The target is a bacterial DUF2283 domain-containing protein.

Target sequence: MGLRIGRHNFSYVTYDPSSDVIYAKRDSAPSARREPTPEDHVWLFDIDDRFHGVALMEPRERLERDGAVYLTLPSGEQERVAGVEFAVRTDQTFSP

Starting binder: DISVNELIKEIKKIIRDEVKDSKLRKEYIVELAGIIEAYHFSENGISDEEALEMLKELLKKIQ

Backbone model:
């Protein structure tokens, strides 16, 4: 279980309802670098500068307002993020 | 005293409502995301006191 965005599958998913942020990472390693996206989300890169996750900012608010959450990937392509509705409703951490 | 989560909410509101320059907004969002990750999503997360200090410093930059 996790979040899939385009070809990326993130298995380490946590939603924090107090801040309304989803953190979705490929592994449990800490992020070494962060970069903003056009949508005001945050790309997360590991120590080897590999794209390993994303912080989706205000996913509940965006679902209510827009009906979907969109994320531009580092490749430049924008994707609709699947599974966000489930992640914000469960209010739980998803780990393998 | 304000809690970490209350200050996060306050800073998010200020960034959304008061920071109109897109470049600055994105810089603040990145810094906020880093603090949230360190506090909420790290195995050995930073303390409430450390998080509050970092959040207050971010708020000073914005205002």
């Amino acid at each position: 279980m996790g979040l899939r965005i385009g070809r990326h599958n993130f298995s380490y998913v946590t939603y924090d309802p107090s801040s309304d942020v989803i953190y979705a990472k490929r592994d449990s390693a800490p992020s070494a670098r962060r970069e903003p996206t056009p949508e005001d989300h945050v790309w997360l890169f590991d120590i080897d500068d590999r794209f390993h996750g994303v912080a989706l900012m205000e996913p509940r608010e965006r679902l209510e307002r827009d009906g979907a959450v969109y994320l531009t990937l580092p490749s430049g392509e924008q994707e609709r993020v699947a599974g966000v509705e489930f992640a914000v409703r469960t209010d739980q951490t998803f780990s393998p | 005293d304000i809690s970490v989560n209350e200050l996060i909410k306050e800073i998010k509101k200020i960034i959304r409502d008061e920071v109109k320059d897109s470049k600055l907004r994105k810089e603040y969002i990145v810094e906020l995301a880093g603090i949230i990750e360190a506090y909420h999503f790290s195995e050995n997360g930073i303390s409430d006191e450390e998080a509050l200090e970092m959040l207050k410093e971010l708020l000073k930059k914005i205002q």

All structures and binding outcomes here are computed predictions, and none comes from an assay.

Problem: Could you help me understand how the binder swap p.Arg16Lys affects recognition of the target?

Solution: Predicted recognition improves. In the binder's first helix, Arg16 forms salt bridges with target Glu58 and Glu61, while lysine keeps only the Glu61 bridge. The contacts do not explain the gain. This candidate becomes the baseline, the best design so far, on which further swaps are made.

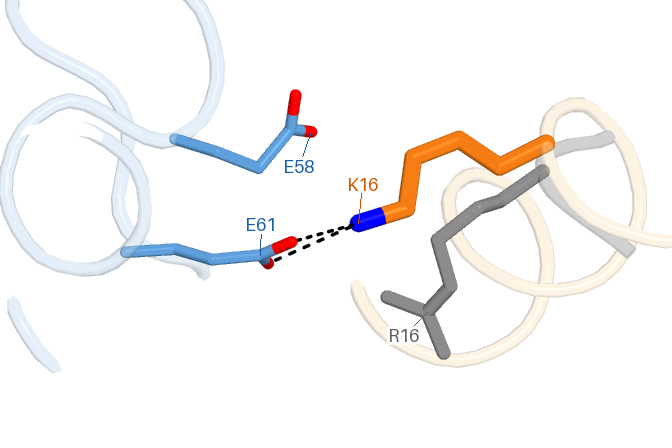
Binder p.Arg16Lys near target Glu58 and Glu61, with the old side chain gray, the new one orange and target residues blue. These views use one predicted model apiece and draw its polar contacts as dashes; the description keeps to bonds found in a majority of the models.

Problem: May I ask whether p.Arg25Tyr is bad news for binding?

Solution: Yes, it is predicted to be bad news, so the baseline stands. In the binder's second helix, Arg25 forms a salt bridge with target Asp40. Tyrosine merely rests against that aspartate, suggesting that the positive charge matters.

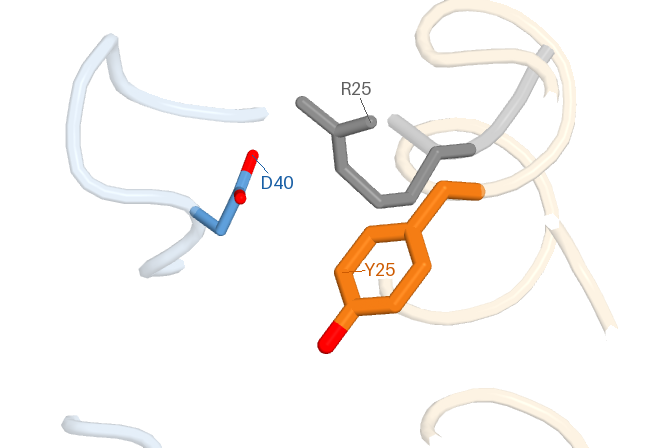
Binder p.Arg25Tyr beside target Asp40.

Problem: What is the expected affinity change for p.Lys12Tyr?

Solution: None to speak of, and the swap is not kept. In the first helix, Lys12 hydrogen-bonds to the backbone of target Ser19 and Asp20 and pairs with Glu58. Tyrosine instead lies against target Met57 and Glu58. Some hydrogen bonds elsewhere disappear, but a new bridge from binder Lys16 to target Glu58 may help compensate.

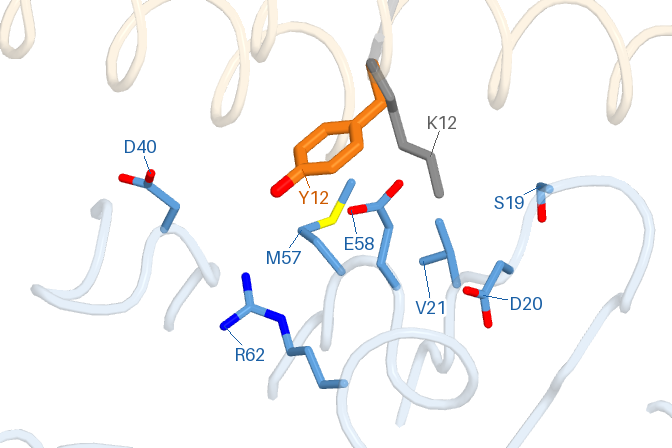
Binder p.Lys12Tyr with target Ser19, Asp20, Met57 and Glu58.

Problem: Should I expect p.Glu37Thr to leave binding intact, or change it?

Solution: Expect a large change for the worse, so Glu37 stays. This second-helix glutamate forms salt bridges with target Lys25 and Arg34 and hydrogen-bonds to Ser31. Short, neutral threonine retains only the contact with target Tyr23, and losing the polar network probably accounts for the drop.

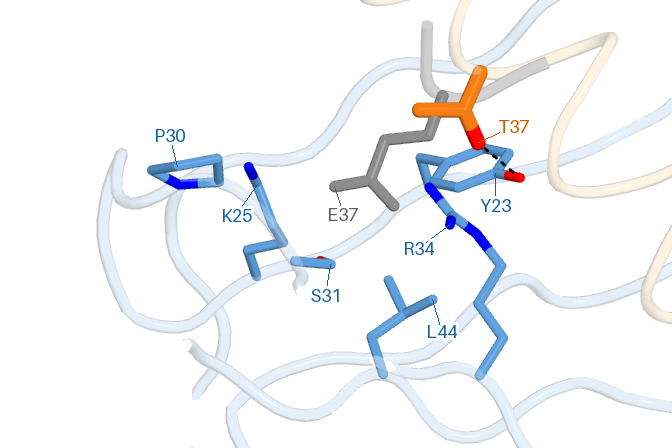
Binder p.Glu37Thr with target Tyr23, Lys25, Ser31 and Arg34.

Problem: Can the p.Phe41Val candidate out-bind the baseline?

Solution: Yes, it is predicted to, and it becomes the baseline. Late in the second helix, Phe41 touches target Thr14 and Tyr23, whereas the smaller valine reaches only Tyr23. The contacts offer no clear reason for the improvement.

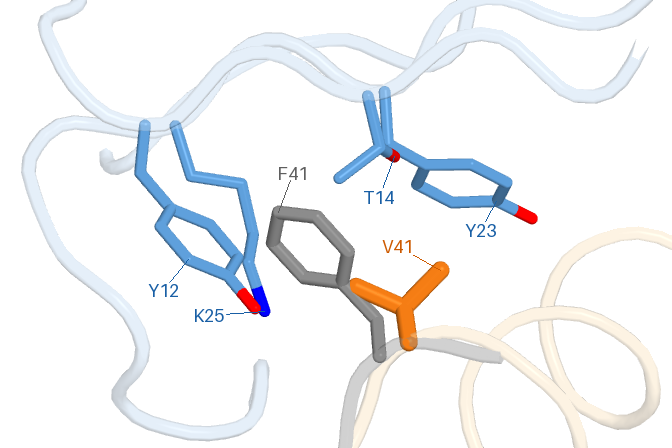
Binder p.Phe41Val near target Thr14 and Tyr23.

Problem: How does p.Lys26Glu affect the binder's recognition of the target?

Solution: Modelled recognition suffers badly, and the swap is dropped. From the second helix, Lys26 lies along target Pro36 and Pro38, hydrogen-bonds to the Pro38 backbone and pairs with Asp40. Glutamate keeps only the Pro36 contact and brings a negative charge close to Asp40, probably turning attraction into repulsion.

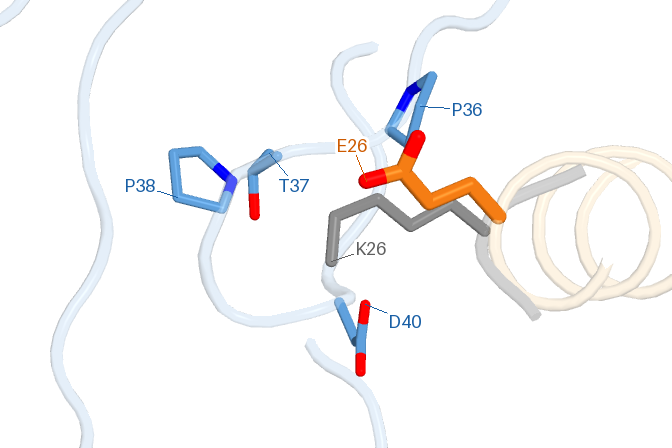
Binder p.Lys26Glu with target Pro36, Pro38 and Asp40.

Problem: Is p.Ser3Glu bad news for binding?

Solution: No, the prediction is neither good nor bad, and the baseline is unchanged. Neither residue makes lasting contact with the target from this binder loop, which may be why the added charge matters little.

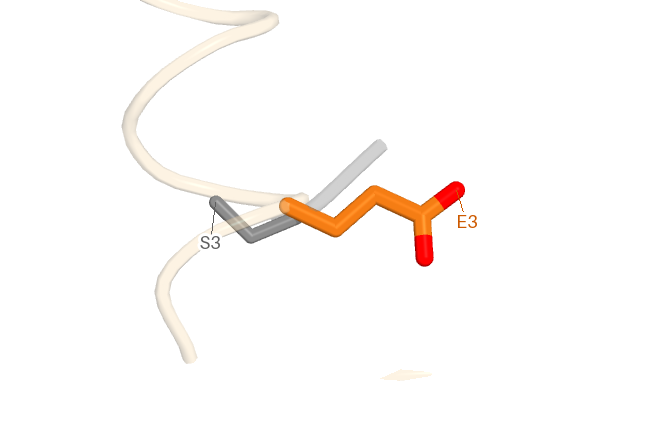
Binder p.Ser3Glu, with no target residue near enough to draw.

Problem: What affinity change is expected from p.Val30Gly?

Solution: A large decrease, so Val30 stays. Midway along the second helix, it nestles against target Arg34, Glu35, Pro36 and Val42. The glycine candidate cannot be placed reliably on the target, so its contacts are unknown. Removing the side chain plausibly costs both packing and helix stability.

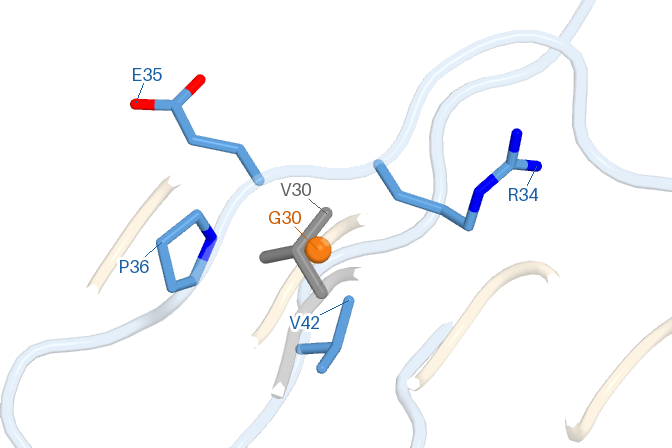
Binder p.Val30Gly with target Arg34, Glu35, Pro36 and Val42.

Problem: Should I expect p.Ala33Trp to preserve binding, or alter it?

Solution: Expect it to alter binding much for the worse, so it is discarded. In the second helix, Ala33 touches target Val42, and its backbone hydrogen-bonds to Tyr23. Tryptophan spreads across target Val21, Tyr23, Arg34, Val42, Leu44 and Ala55, but that hydrogen bond goes, and binder Lys26, Ile29 and Ile36 each lose contacts. The bulky ring may wedge the surfaces apart.

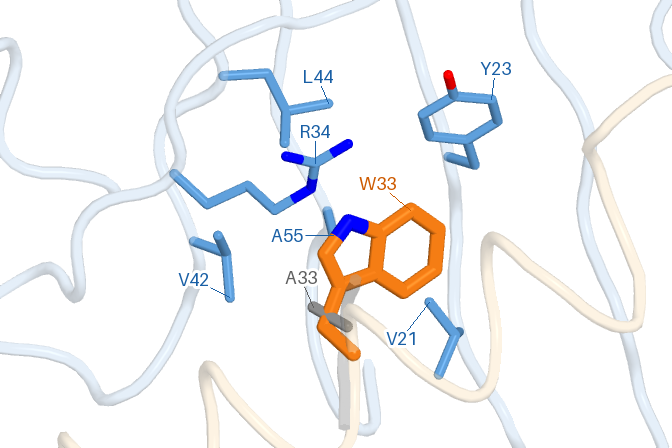
Binder p.Ala33Trp among target Val21, Tyr23, Arg34, Val42, Leu44 and Ala55.

Problem: Can p.Ala33Val out-bind the baseline?

Solution: Yes, by prediction it can, and the swap is carried forward. Valine also gives up the hydrogen bond to target Tyr23, but keeps Val42 and reaches Ala55, while binder Lys12 gains contact with target Val21 and Met57. This hydrophobic patch seems to have room for a little more than alanine, though not for tryptophan.

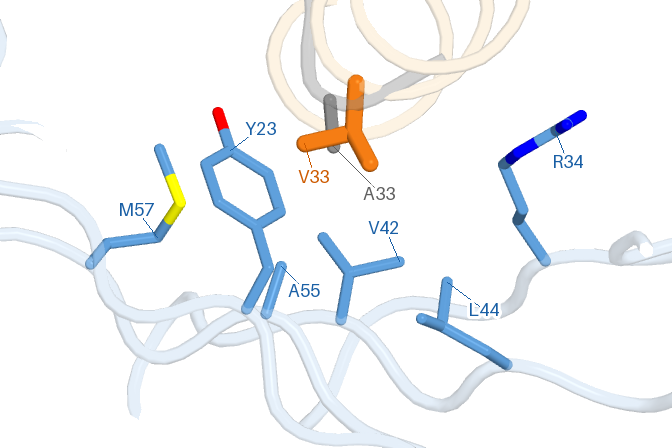
Binder p.Ala33Val with target Tyr23, Val42 and Ala55.

Problem: What effect does p.Lys12Phe have on recognition?

Solution: Computed recognition suffers, so Lys12 remains. Phenylalanine sits against target Met57 and Glu58, but can form neither lysine's hydrogen bond to the Ser19 backbone nor its salt bridge with Glu58. Ring packing appears a poor exchange in this baseline.

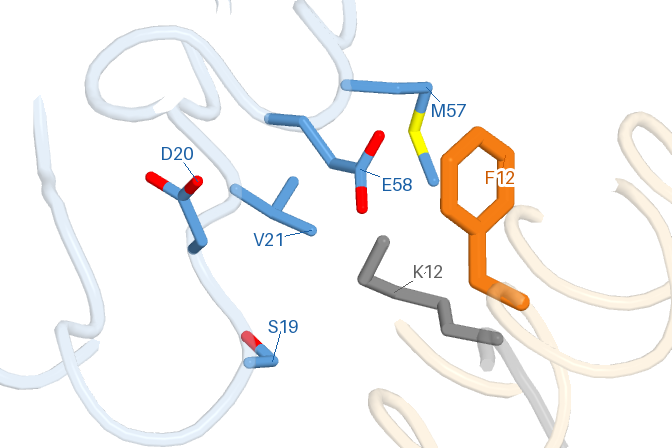
Binder p.Lys12Phe with target Ser19, Met57 and Glu58.

Problem: Would you mind telling me whether p.Ile29Gln is bad news for binding?

Solution: It is predicted to be bad news, and the baseline holds. In the second helix, Ile29 leans on target Asp40 and Met57. Glutamine still touches Met57 and hydrogen-bonds to the Asp40 backbone, but binder Lys12, Lys26 and Glu37 lose some packing. New hydrogen bonds, here and elsewhere, may not repay the cost of replacing a hydrophobic side chain with a polar one.

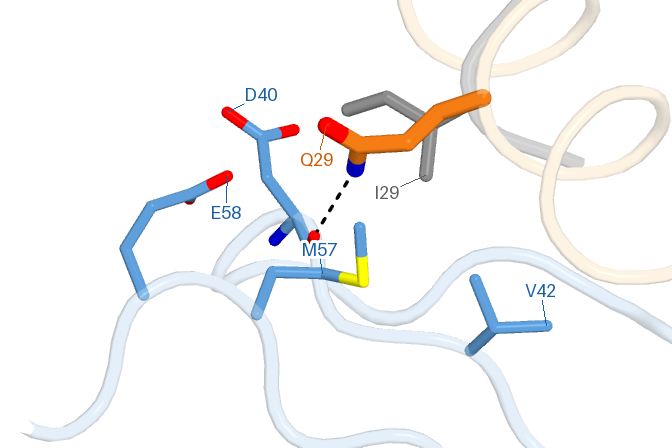
Binder p.Ile29Gln near target Asp40 and Met57.

Problem: What is the expected affinity change for p.Lys9Arg?

Solution: Essentially none, so the swap is left out. In the first helix, Lys9 only grazes target Ser18. Arginine keeps the charge and makes fuller contact, apparently too peripheral to matter.

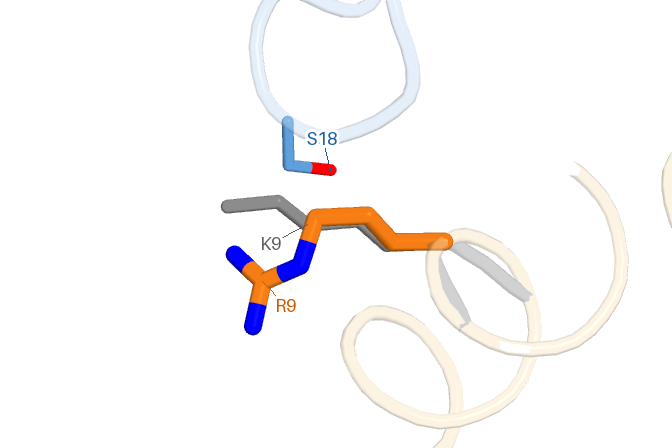
Binder p.Lys9Arg beside target Ser18.

Problem: Should I expect p.Val41Tyr to leave binding intact, or change it?

Solution: Expect it to stay intact, and Val41 is retained. Valine now just brushes target Lys25, while tyrosine hydrogen-bonds to Thr14 and rests on Tyr23. Its hydroxyl might offset whatever disadvantaged phenylalanine here, though the baseline has also changed since then.

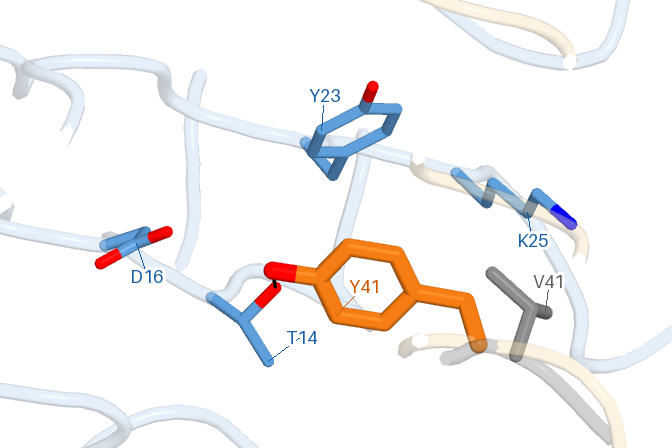
Binder p.Val41Tyr with target Thr14, Tyr23 and Lys25.

Problem: Can the p.Lys26Tyr candidate out-bind the baseline?

Solution: No, it is predicted to fall far short and is set aside. Tyrosine touches target Pro36 but loses the hydrogen bond to Pro38 and the salt bridge with Asp40. Since neutral and acidic replacements both fare badly, losing lysine's interactions seems costly even without repulsion.

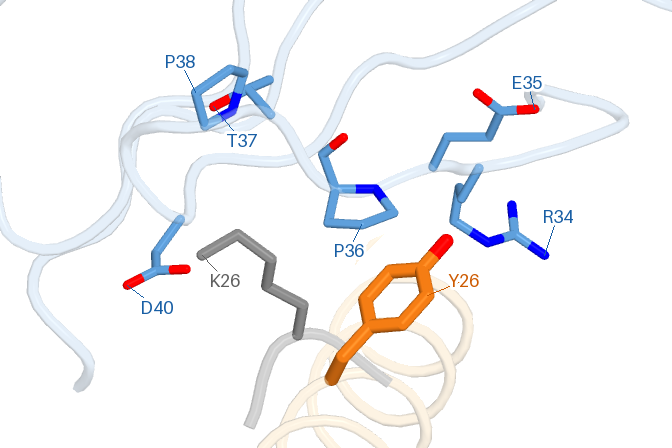
Binder p.Lys26Tyr with target Pro36, Pro38 and Asp40.

Problem: Could you explain what p.Gly34Val does to recognition?

Solution: Predicted recognition suffers greatly, so the glycine stays. In the second helix, binder Gly34 scarcely meets target Arg34. Valine presses against that arginine, while binder Val30 loses contact with target Arg34 and Glu35, and binder Lys26 loses its hydrogen bond to target Pro38. Although binder Glu37 gains contacts, the added bulk probably unseats the preceding turns of the helix.

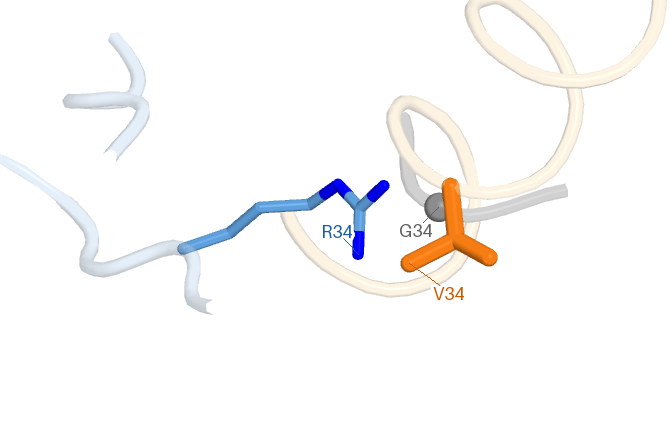
Binder p.Gly34Val beside target Arg34.

Problem: Is p.Lys12Tyr, made on the present baseline, bad news for binding?

Solution: Yes, modelled binding weakens, and Lys12 is kept. Tyrosine again lies against target Met57 and Glu58, giving up the Ser19 hydrogen bond and Glu58 salt bridge, and binder Lys16 again pairs with target Glu58. The earlier tie precedes p.Phe41Val and p.Ala33Val. Lysine now also touches target Val21 and Met57, so there may be more to lose.

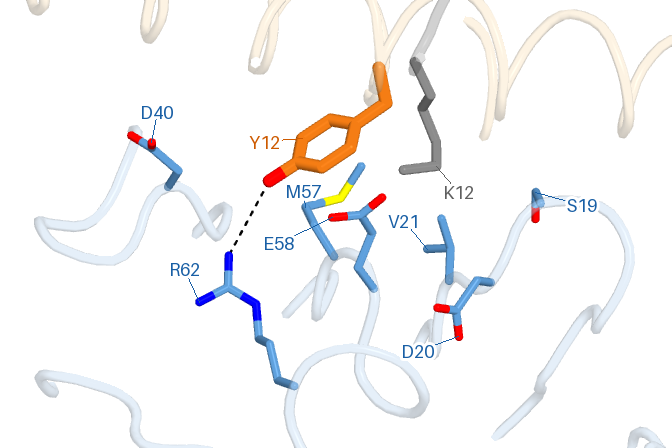
Binder p.Lys12Tyr with target Ser19, Val21, Met57 and Glu58.

The best candidate overall is p.Arg16Lys + p.Ala33Val + p.Phe41Val, predicted to bind far better than the start, with a confidently modelled interface.

Final binder: DISVNELIKEIKKIIKDEVKDSKLRKEYIVELVGIIEAYHVSENGISDEEALEMLKELLKKIQ

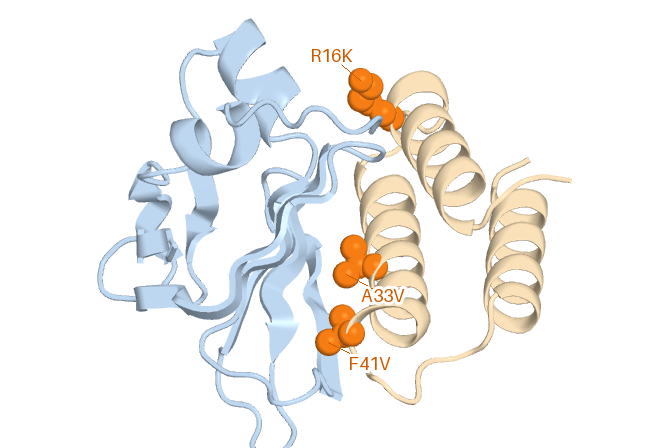
The final complex, with the target pale blue, the binder pale orange and side chains that differ from the start as orange spheres.

For this target, the predictions favor a snug hydrophobic centre flanked by complementary charges. The binder's Ile29, Val30 and Val33 supply medium-sized nonpolar side chains over target Met57, Pro36, Val42 and Ala55, with binder Ile36 against target Tyr23. Around them, binder Lys12 and Lys16 pair with target Glu58 and Glu61, binder Arg25 and Lys26 with target Asp40, and binder Glu37 with target Lys25 and Arg34. Valine or tyrosine serves at binder position 41, and positions 3 and 9 tolerate the swaps tried.

The predictions disfavor replacing the binder's paired charges with aromatic, short neutral or oppositely charged residues. They also argue against polar glutamine at binder position 29, a missing side chain at 30, and crowding from tryptophan at 33 or valine at 34.